Client: The target is a HEPN AbiU2-like domain-containing protein from Burkholderiaceae. Its site is mostly helical, with hydrophobic side chains among charged ones.

Target sequence: MGEAKRRGTAAQRVLRAIKQRDDDDAASTVVSKLEVATRQLDAAIRLFLERDYVSSLTLAGAAEEILGKLSSRAGLDNAVDFVVDFYKGQTDTATDEEHRNMILRILNTPRNQAKHANDASETTYEVDRLNPASMIMRAAPMVVPLGGTMSKEMMRFRNWLRQHPDL

Starting minibinder: MAELYAKGGSLLFKIQKLYFELKLEQLESAAAGEDDDEIDDIKAQIKALLIELAPVLAQWIKGYDEYRKEKRRGGGGDN

A model of the two together, with the target as the first chain:
Amino acid sequence: MGEAKRRGTAAQRVLRAIKQRDDDDAASTVVSKLEVATRQLDAAIRLFLERDYVSSLTLAGAAEEILGKLSSRAGLDNAVDFVVDFYKGQTDTATDEEHRNMILRILNTPRNQAKHANDASETTYEVDRLNPASMIMRAAPMVVPLGGTMSKEMMRFRNWLRQHPDL
Amino acid sequence: MAELYAKGGSLLFKIQKLYFELKLEQLESAAAGEDDDEIDDIKAQIKALLIELAPVLAQWIKGYDEYRKEKRRGGGGDN
């Protein structure tokens, strides 16, 4: 009675063992959005260096979107805002938001075209290695100002860029 | 319009590359506690490319303004 009360029933012990096994297998975890984006970015860089540009583009784009939203919420500058600020007053727009949106259309045009599916009759599309490279270059500089760390992957990508000066 | 995007895309890629290098150089400079002459050089290169991009951006802006004017006229007459 006392021992069974403290340990629970056999069914309760089985349920606790299943839960412990699932926790040990890491079936689910709680991670910050910064950690998600940093992991995606590092994976995108590894895939890029392995020449899997399709997978790299998907992960780099996801990381860039998260980091961009986090940077905006934190009031931190990024590559997009740098260009927007440089051209401030050089668009015929009524508001700062209209100005930013116009600049964003220019900056996102290569990515938007890469993400568009061809018509339904096509079974292929072209992916240029510059597409994932561009996303990595936009995403990586946002990590440290948001409190992340410079990864080995980011340094490997930096070295890759230096070895390809004519891109 | 396709040519404007291609030229703009090439210049933007070079600017993104230099911005990436600038930010990494700034982090290294701050960690070392040293001034870094490369930072000023990278900034100058970015500025030169942004100046070169300006006429391409101007053509893109002009094309967008024409689209906006035609959309307003088509949607509400010559508004």

Consultant: The binder meets that site with two helices. All structures and changes in binding here are predicted, not measured. Each mutant is compared with the parent sequence, meaning the best design so far.

Client: What does p.Lys17Met do in the binder's first helix?

Consultant: Predicted binding is about the same, so the parent sequence stays. Lys17 lies against target Met137 and Leu161 and hydrogen-bonds to the backbone of His164 and Pro165. Methionine lacks the amino group and keeps only Met137, suggesting those bonds add little.

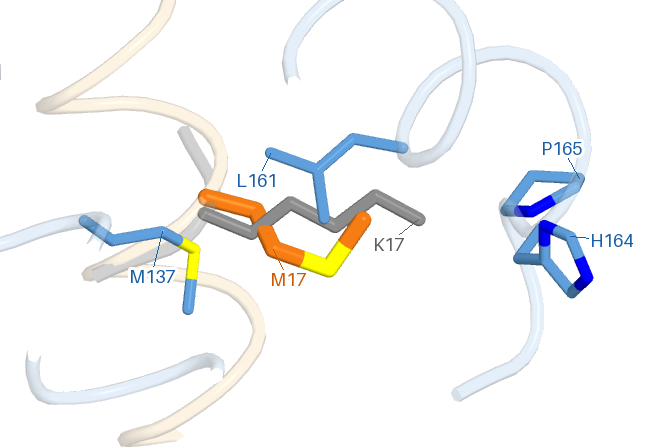
The change p.Lys17Met, with the old side chain gray, the new one orange, and target Met137, Leu161, His164 and Pro165 blue. These views use one predicted model apiece and draw its polar contacts as dashes; only those that persist from model to model count as bonds in the text.

Client: And p.Glu25Tyr in the first helix, with p.Asp65Arg in the second?

Consultant: The modelled interface improves, and both changes are carried forward. Tyr25 gives up glutamate's salt bridges to target Arg158 and Arg162 and only grazes Arg158. Asp65 sits near the similarly negative target Asp92, whereas Arg65 forms a salt bridge with it and hydrogen-bonds to the backbone of Thr91 and Asp92. Turning repulsion into attraction is a plausible reason, but neither change is tested alone.

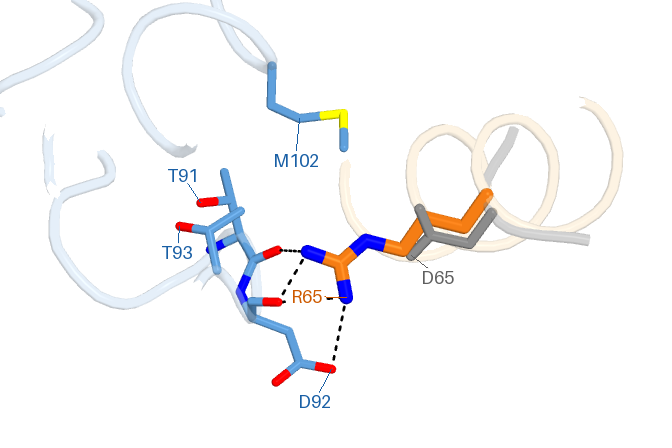
The change p.Asp65Arg near target Thr91, Asp92, Thr93 and Met102, with the old binder overlaid on the new pose.

Client: What about p.Gln16His in the first helix?

Consultant: Predicted binding holds level, and the change is not kept. Glutamine's hydrogen bond to target Ser134 gives way to a ring resting against Ser134, Met137 and Arg138, apparently an even trade.

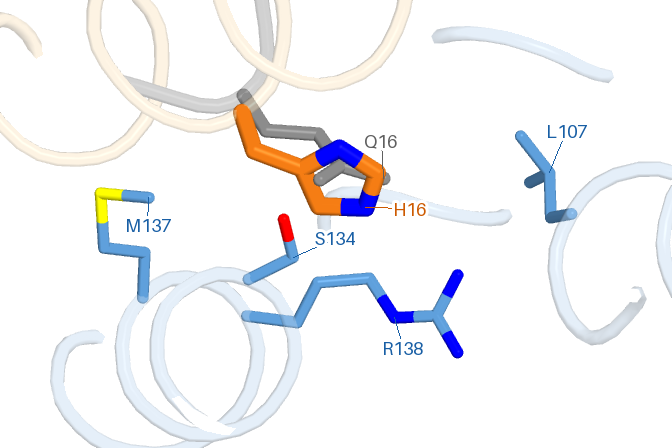
The change p.Gln16His beside target Ser134, Met137 and Arg138.

Client: How does p.Arg65Lys fare?

Consultant: The modelled interface is about as good, so arginine stays. Lysine retains the salt bridge and backbone hydrogen bond to target Asp92 but loses the bond to Thr91. Either positive side chain seems to suit this acidic neighbour.

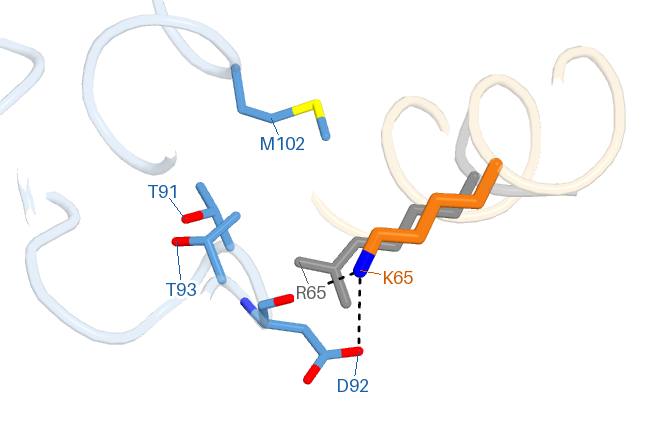
The change p.Arg65Lys beside target Thr91 and Asp92.

Client: What happens with p.Leu57Ile and p.Ile61His in the second helix?

Consultant: Predicted binding hardly moves, and neither is kept. Binder position 57 holds on to target Tyr87 and exchanges Ile106 for Ile103. His61 keeps target Met102 but leaves Thr91 and Ile106 for Ala94, Glu98 and a hydrogen bond to His99. Binder Arg65 meanwhile loses its bonds to the target backbone, so gains and losses may cancel.

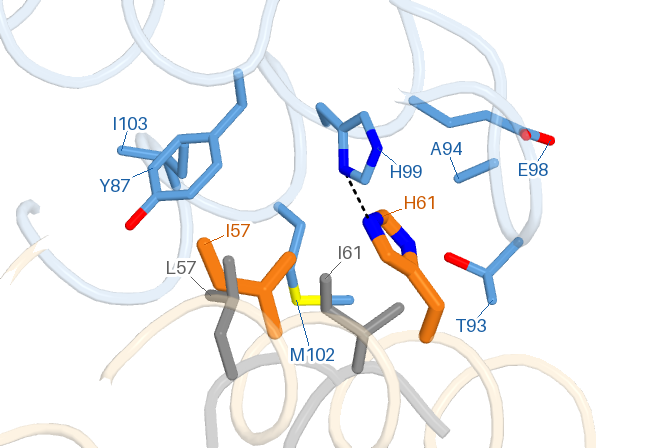
The changes p.Leu57Ile and p.Ile61His among target Tyr87, Ala94, Glu98, His99, Met102 and Ile103.

Client: And p.Gln16Ile?

Consultant: This change is predicted to improve binding and joins the parent sequence. The hydrogen bond to target Ser134 goes, and isoleucine nestles against Leu107, Met137 and Arg138. Nearby, binder Tyr19 gains target Pro141. A compact hydrophobic side chain probably suits these largely nonpolar surroundings better than the more polar glutamine or histidine.

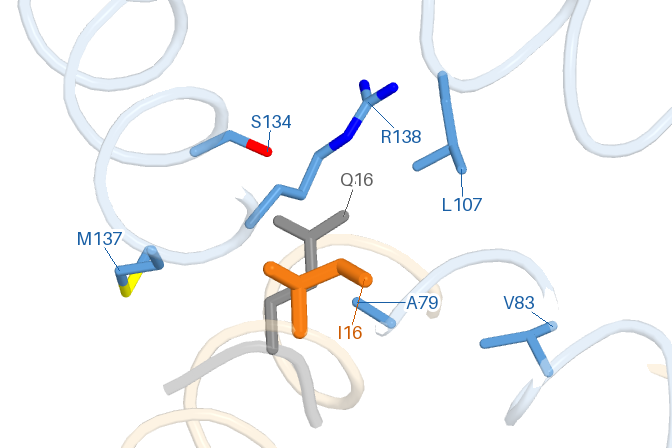
The change p.Gln16Ile among target Leu107, Ser134, Met137 and Arg138.

Client: What does p.Glu28Asp do, further along that helix?

Consultant: It leaves predicted binding essentially unchanged, and glutamate stays. Aspartate is a carbon shorter but still forms the salt bridge to target Arg158, whose flexible side chain can presumably accommodate either length.

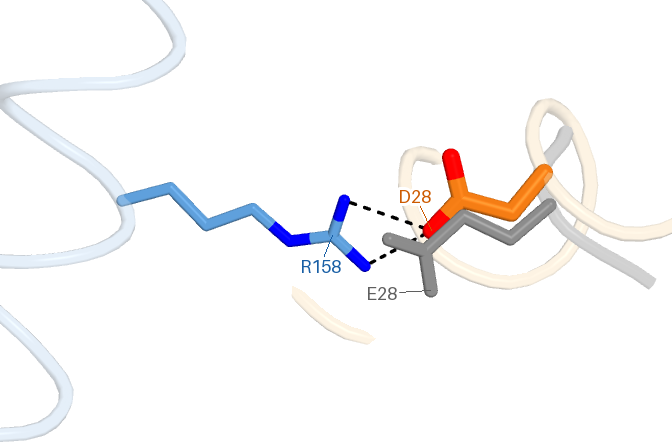
The change p.Glu28Asp beside target Arg158.

Client: How about the neighbouring changes p.Ile15Lys and p.Ile16Phe?

Consultant: Predicted binding is far weaker, and both are dropped. Ile15 only brushes target Val83, while Lys15 lies against Phe82 and Val83 and hydrogen-bonds to the Ala79 backbone. Phe16 keeps target Met137 and Arg138 but exchanges Leu107 for Ala79, and binder Leu57 loses target His99 and Met102. A charge beside hydrophobic residues could be costly, as could an oversized ring, but this mutant cannot separate the two.

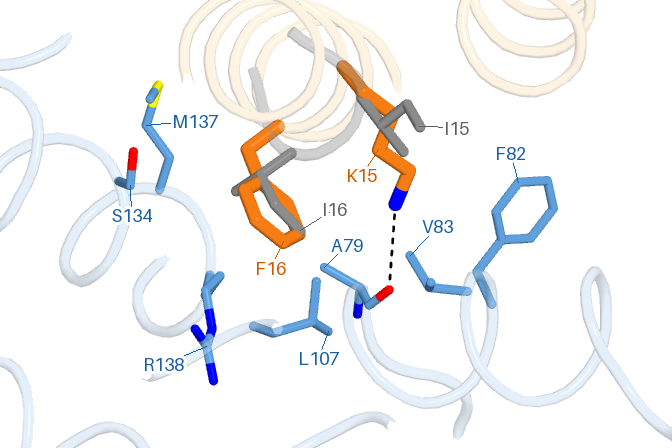
The changes p.Ile15Lys and p.Ile16Phe among target Ala79, Phe82, Val83, Leu107, Met137 and Arg138.

Client: And p.Leu24Ile, also in the first helix?

Consultant: The modelled interface is no better or worse, so leucine remains. Both isomers touch target Arg158, and isoleucine also reaches Met150 without evident benefit.

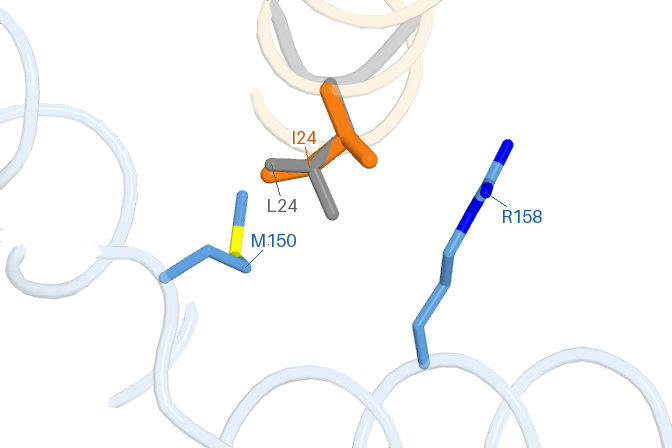
The change p.Leu24Ile beside target Met150 and Arg158.

Client: What comes of p.Phe20Glu and p.Leu50Ile, one in each helix?

Consultant: The modelled interface deteriorates sharply, and neither is kept. Phe20 sits among target Met137, Ala140, Pro141, Phe157, Arg158 and Leu161, whereas glutamate touches only Pro141. Binder Tyr19 and Lys23 also lose that proline, and Glu28 loses its salt bridge. Ile50 preserves leucine's contacts with target Val83, Phe86 and Tyr87 and adds Phe82. Replacing a ring with a charge in a mostly hydrophobic pocket is therefore the likelier cause, though it is not isolated.

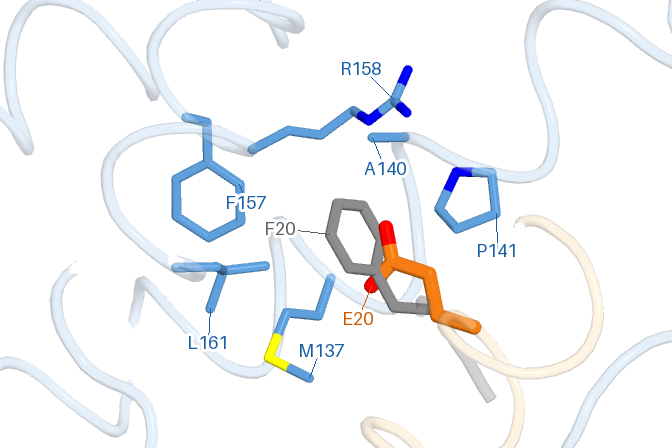
The change p.Phe20Glu among target Met137, Ala140, Pro141, Phe157, Arg158 and Leu161.

Client: What about p.Phe13Trp in the first helix?

Consultant: Predicted binding is much the same, and phenylalanine stays. Tryptophan keeps target Leu130, Ser134, Met137 and Leu167, adds Arg111 and Ala133, and hydrogen-bonds to the Leu167 backbone. There seems to be room for the larger ring, but no clear reward.

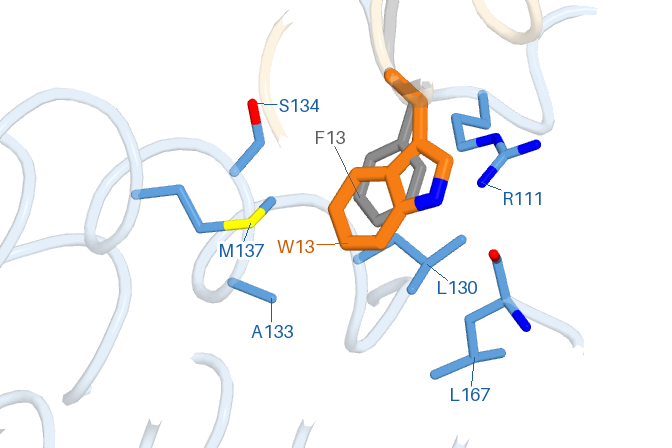
The change p.Phe13Trp among target Arg111, Leu130, Ala133, Ser134, Met137 and Leu167.

Client: And p.Trp60Leu in the second helix?

Consultant: Predicted binding is stronger, and this mutant becomes the parent sequence. Both side chains touch target Met102 and Ile106, so their own contacts do not explain it. Elsewhere, binder Tyr5 gains target Met102 and a hydrogen bond to Arg105, and binder Leu12 gains target Val83, although contacts with target Leu107 and His99 slip from binder Ile16 and Leu57, respectively. The smaller side chain may let the first helix settle more favourably.

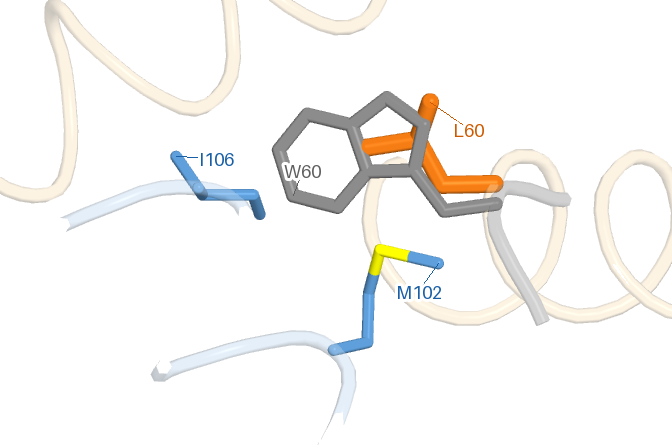
The change p.Trp60Leu beside target Met102 and Ile106.

Client: How does nearby p.Ala58Lys compare?

Consultant: It makes no real difference to predicted binding and is not kept. Alanine and lysine both just skim target Thr93, so the added charge appears to find no partner.

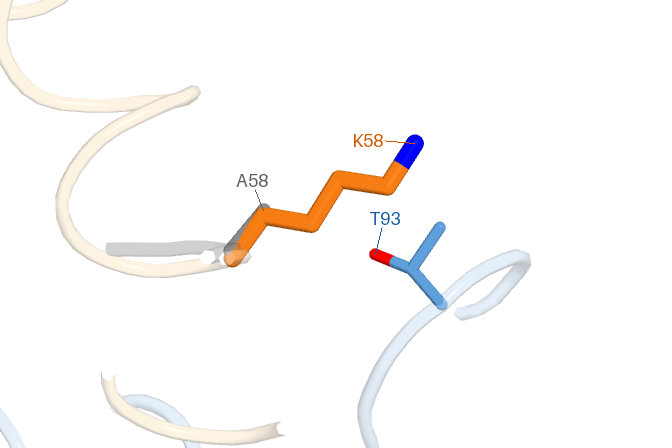
The change p.Ala58Lys beside target Thr93.

Client: And p.Ile61Val?

Consultant: The modelled interface fares about equally, and isoleucine remains. Valine, a carbon smaller, loses target His99 but keeps Ala94, Glu98 and Met102, which seems to be enough.

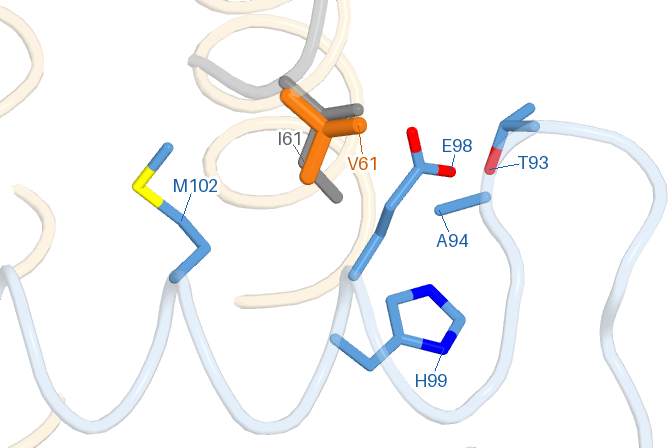
The change p.Ile61Val among target Ala94, Glu98, His99 and Met102.

Client: What does p.Glu21Ile do in the first helix?

Consultant: Predicted binding stays level, so the parent sequence stands. Glutamate forms salt bridges with target Arg158 and Arg162, while isoleucine has no lasting contact. Those bridges may be worth little in competition with water, or new bonds from binder Lys17 to the backbone of target Pro165 and Leu167 may compensate.

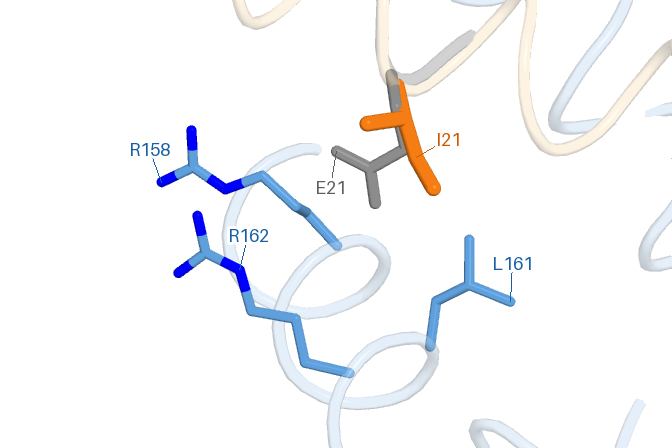
The change p.Glu21Ile beside target Arg158, Leu161 and Arg162.

Client: What about p.Lys17Arg?

Consultant: It is predicted to leave binding about the same and is not adopted. Lysine here touches only target Met137. Arginine adds Leu161 and hydrogen bonds to the backbone of Leu161 and His164. As with methionine, backbone bonding from this position seems to matter little.

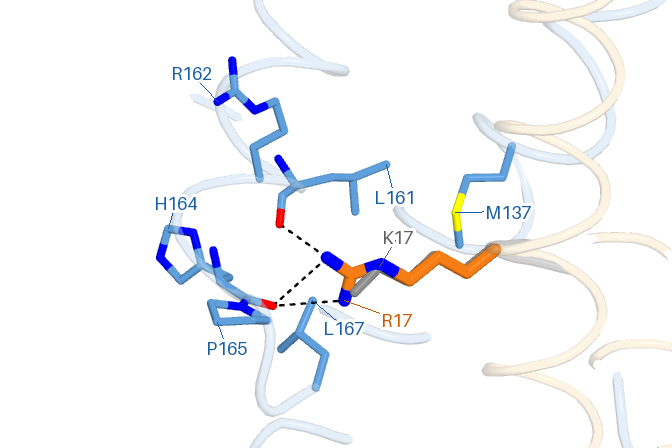
The change p.Lys17Arg near target Met137, Leu161 and His164.

Client: And p.Glu28Asp, now that the parent sequence carries Leu60?

Consultant: Predicted binding is again little changed, and glutamate stays. Either acid pairs with target Arg158.

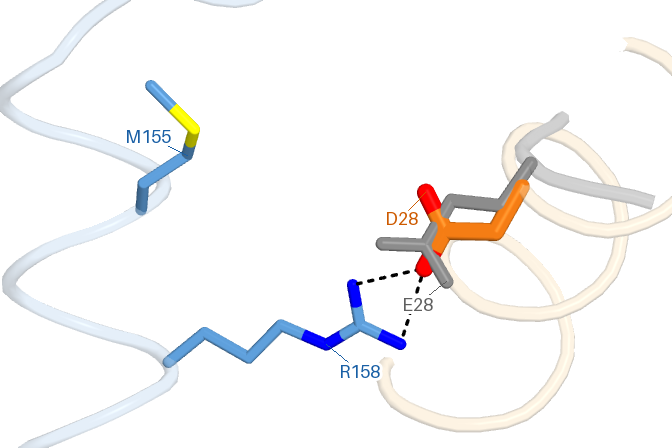
The change p.Glu28Asp beside target Met155 and Arg158.

Client: Which design is best overall?

Consultant: The one carrying p.Gln16Ile, p.Glu25Tyr, p.Trp60Leu and p.Asp65Arg. Its predicted binding is far stronger than the starting design's, and its interface is modelled with confidence.

Final sequence: MAELYAKGGSLLFKIIKLYFELKLYQLESAAAGEDDDEIDDIKAQIKALLIELAPVLAQLIKGYREYRKEKRRGGGGDN

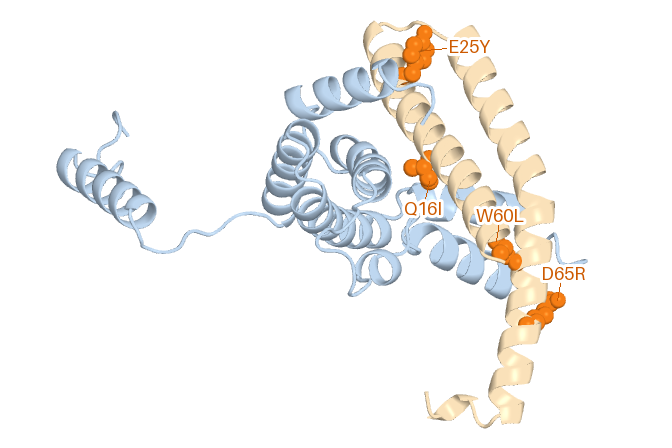
The whole final complex, with the target pale blue, the binder pale orange and the side chains that differ from the start as orange spheres.

Client: So what does this target want from a binder?

Consultant: The predictions favour a hydrophobic face across both helices. On the binder's first helix, that means aromatic Phe20 in the pocket by target Pro141 and Phe157, either Phe13 or Trp13 by target Leu130, and compact Ile16 against target Met137. Binder Tyr5, Leu12 and Tyr19 extend that face.

On the second helix, they favour aliphatic side chains at positions 50 and 57 around target Tyr87, and leucine over tryptophan at 60. A positive side chain at 65 appears to suit the acidic patch, pairing with target Asp92 or, in the final design, Glu98, although its gain is seen only together with Tyr25.

Binder positions 17, 21, 24, 28, 58 and 61 tolerate the changes tried, and extra contacts there bring no clear predicted gain. The combinations to avoid are Glu20 with Ile50, and Lys15 with Phe16, which suggests keeping charge off the target's hydrophobic patches and being wary of bulk at position 16.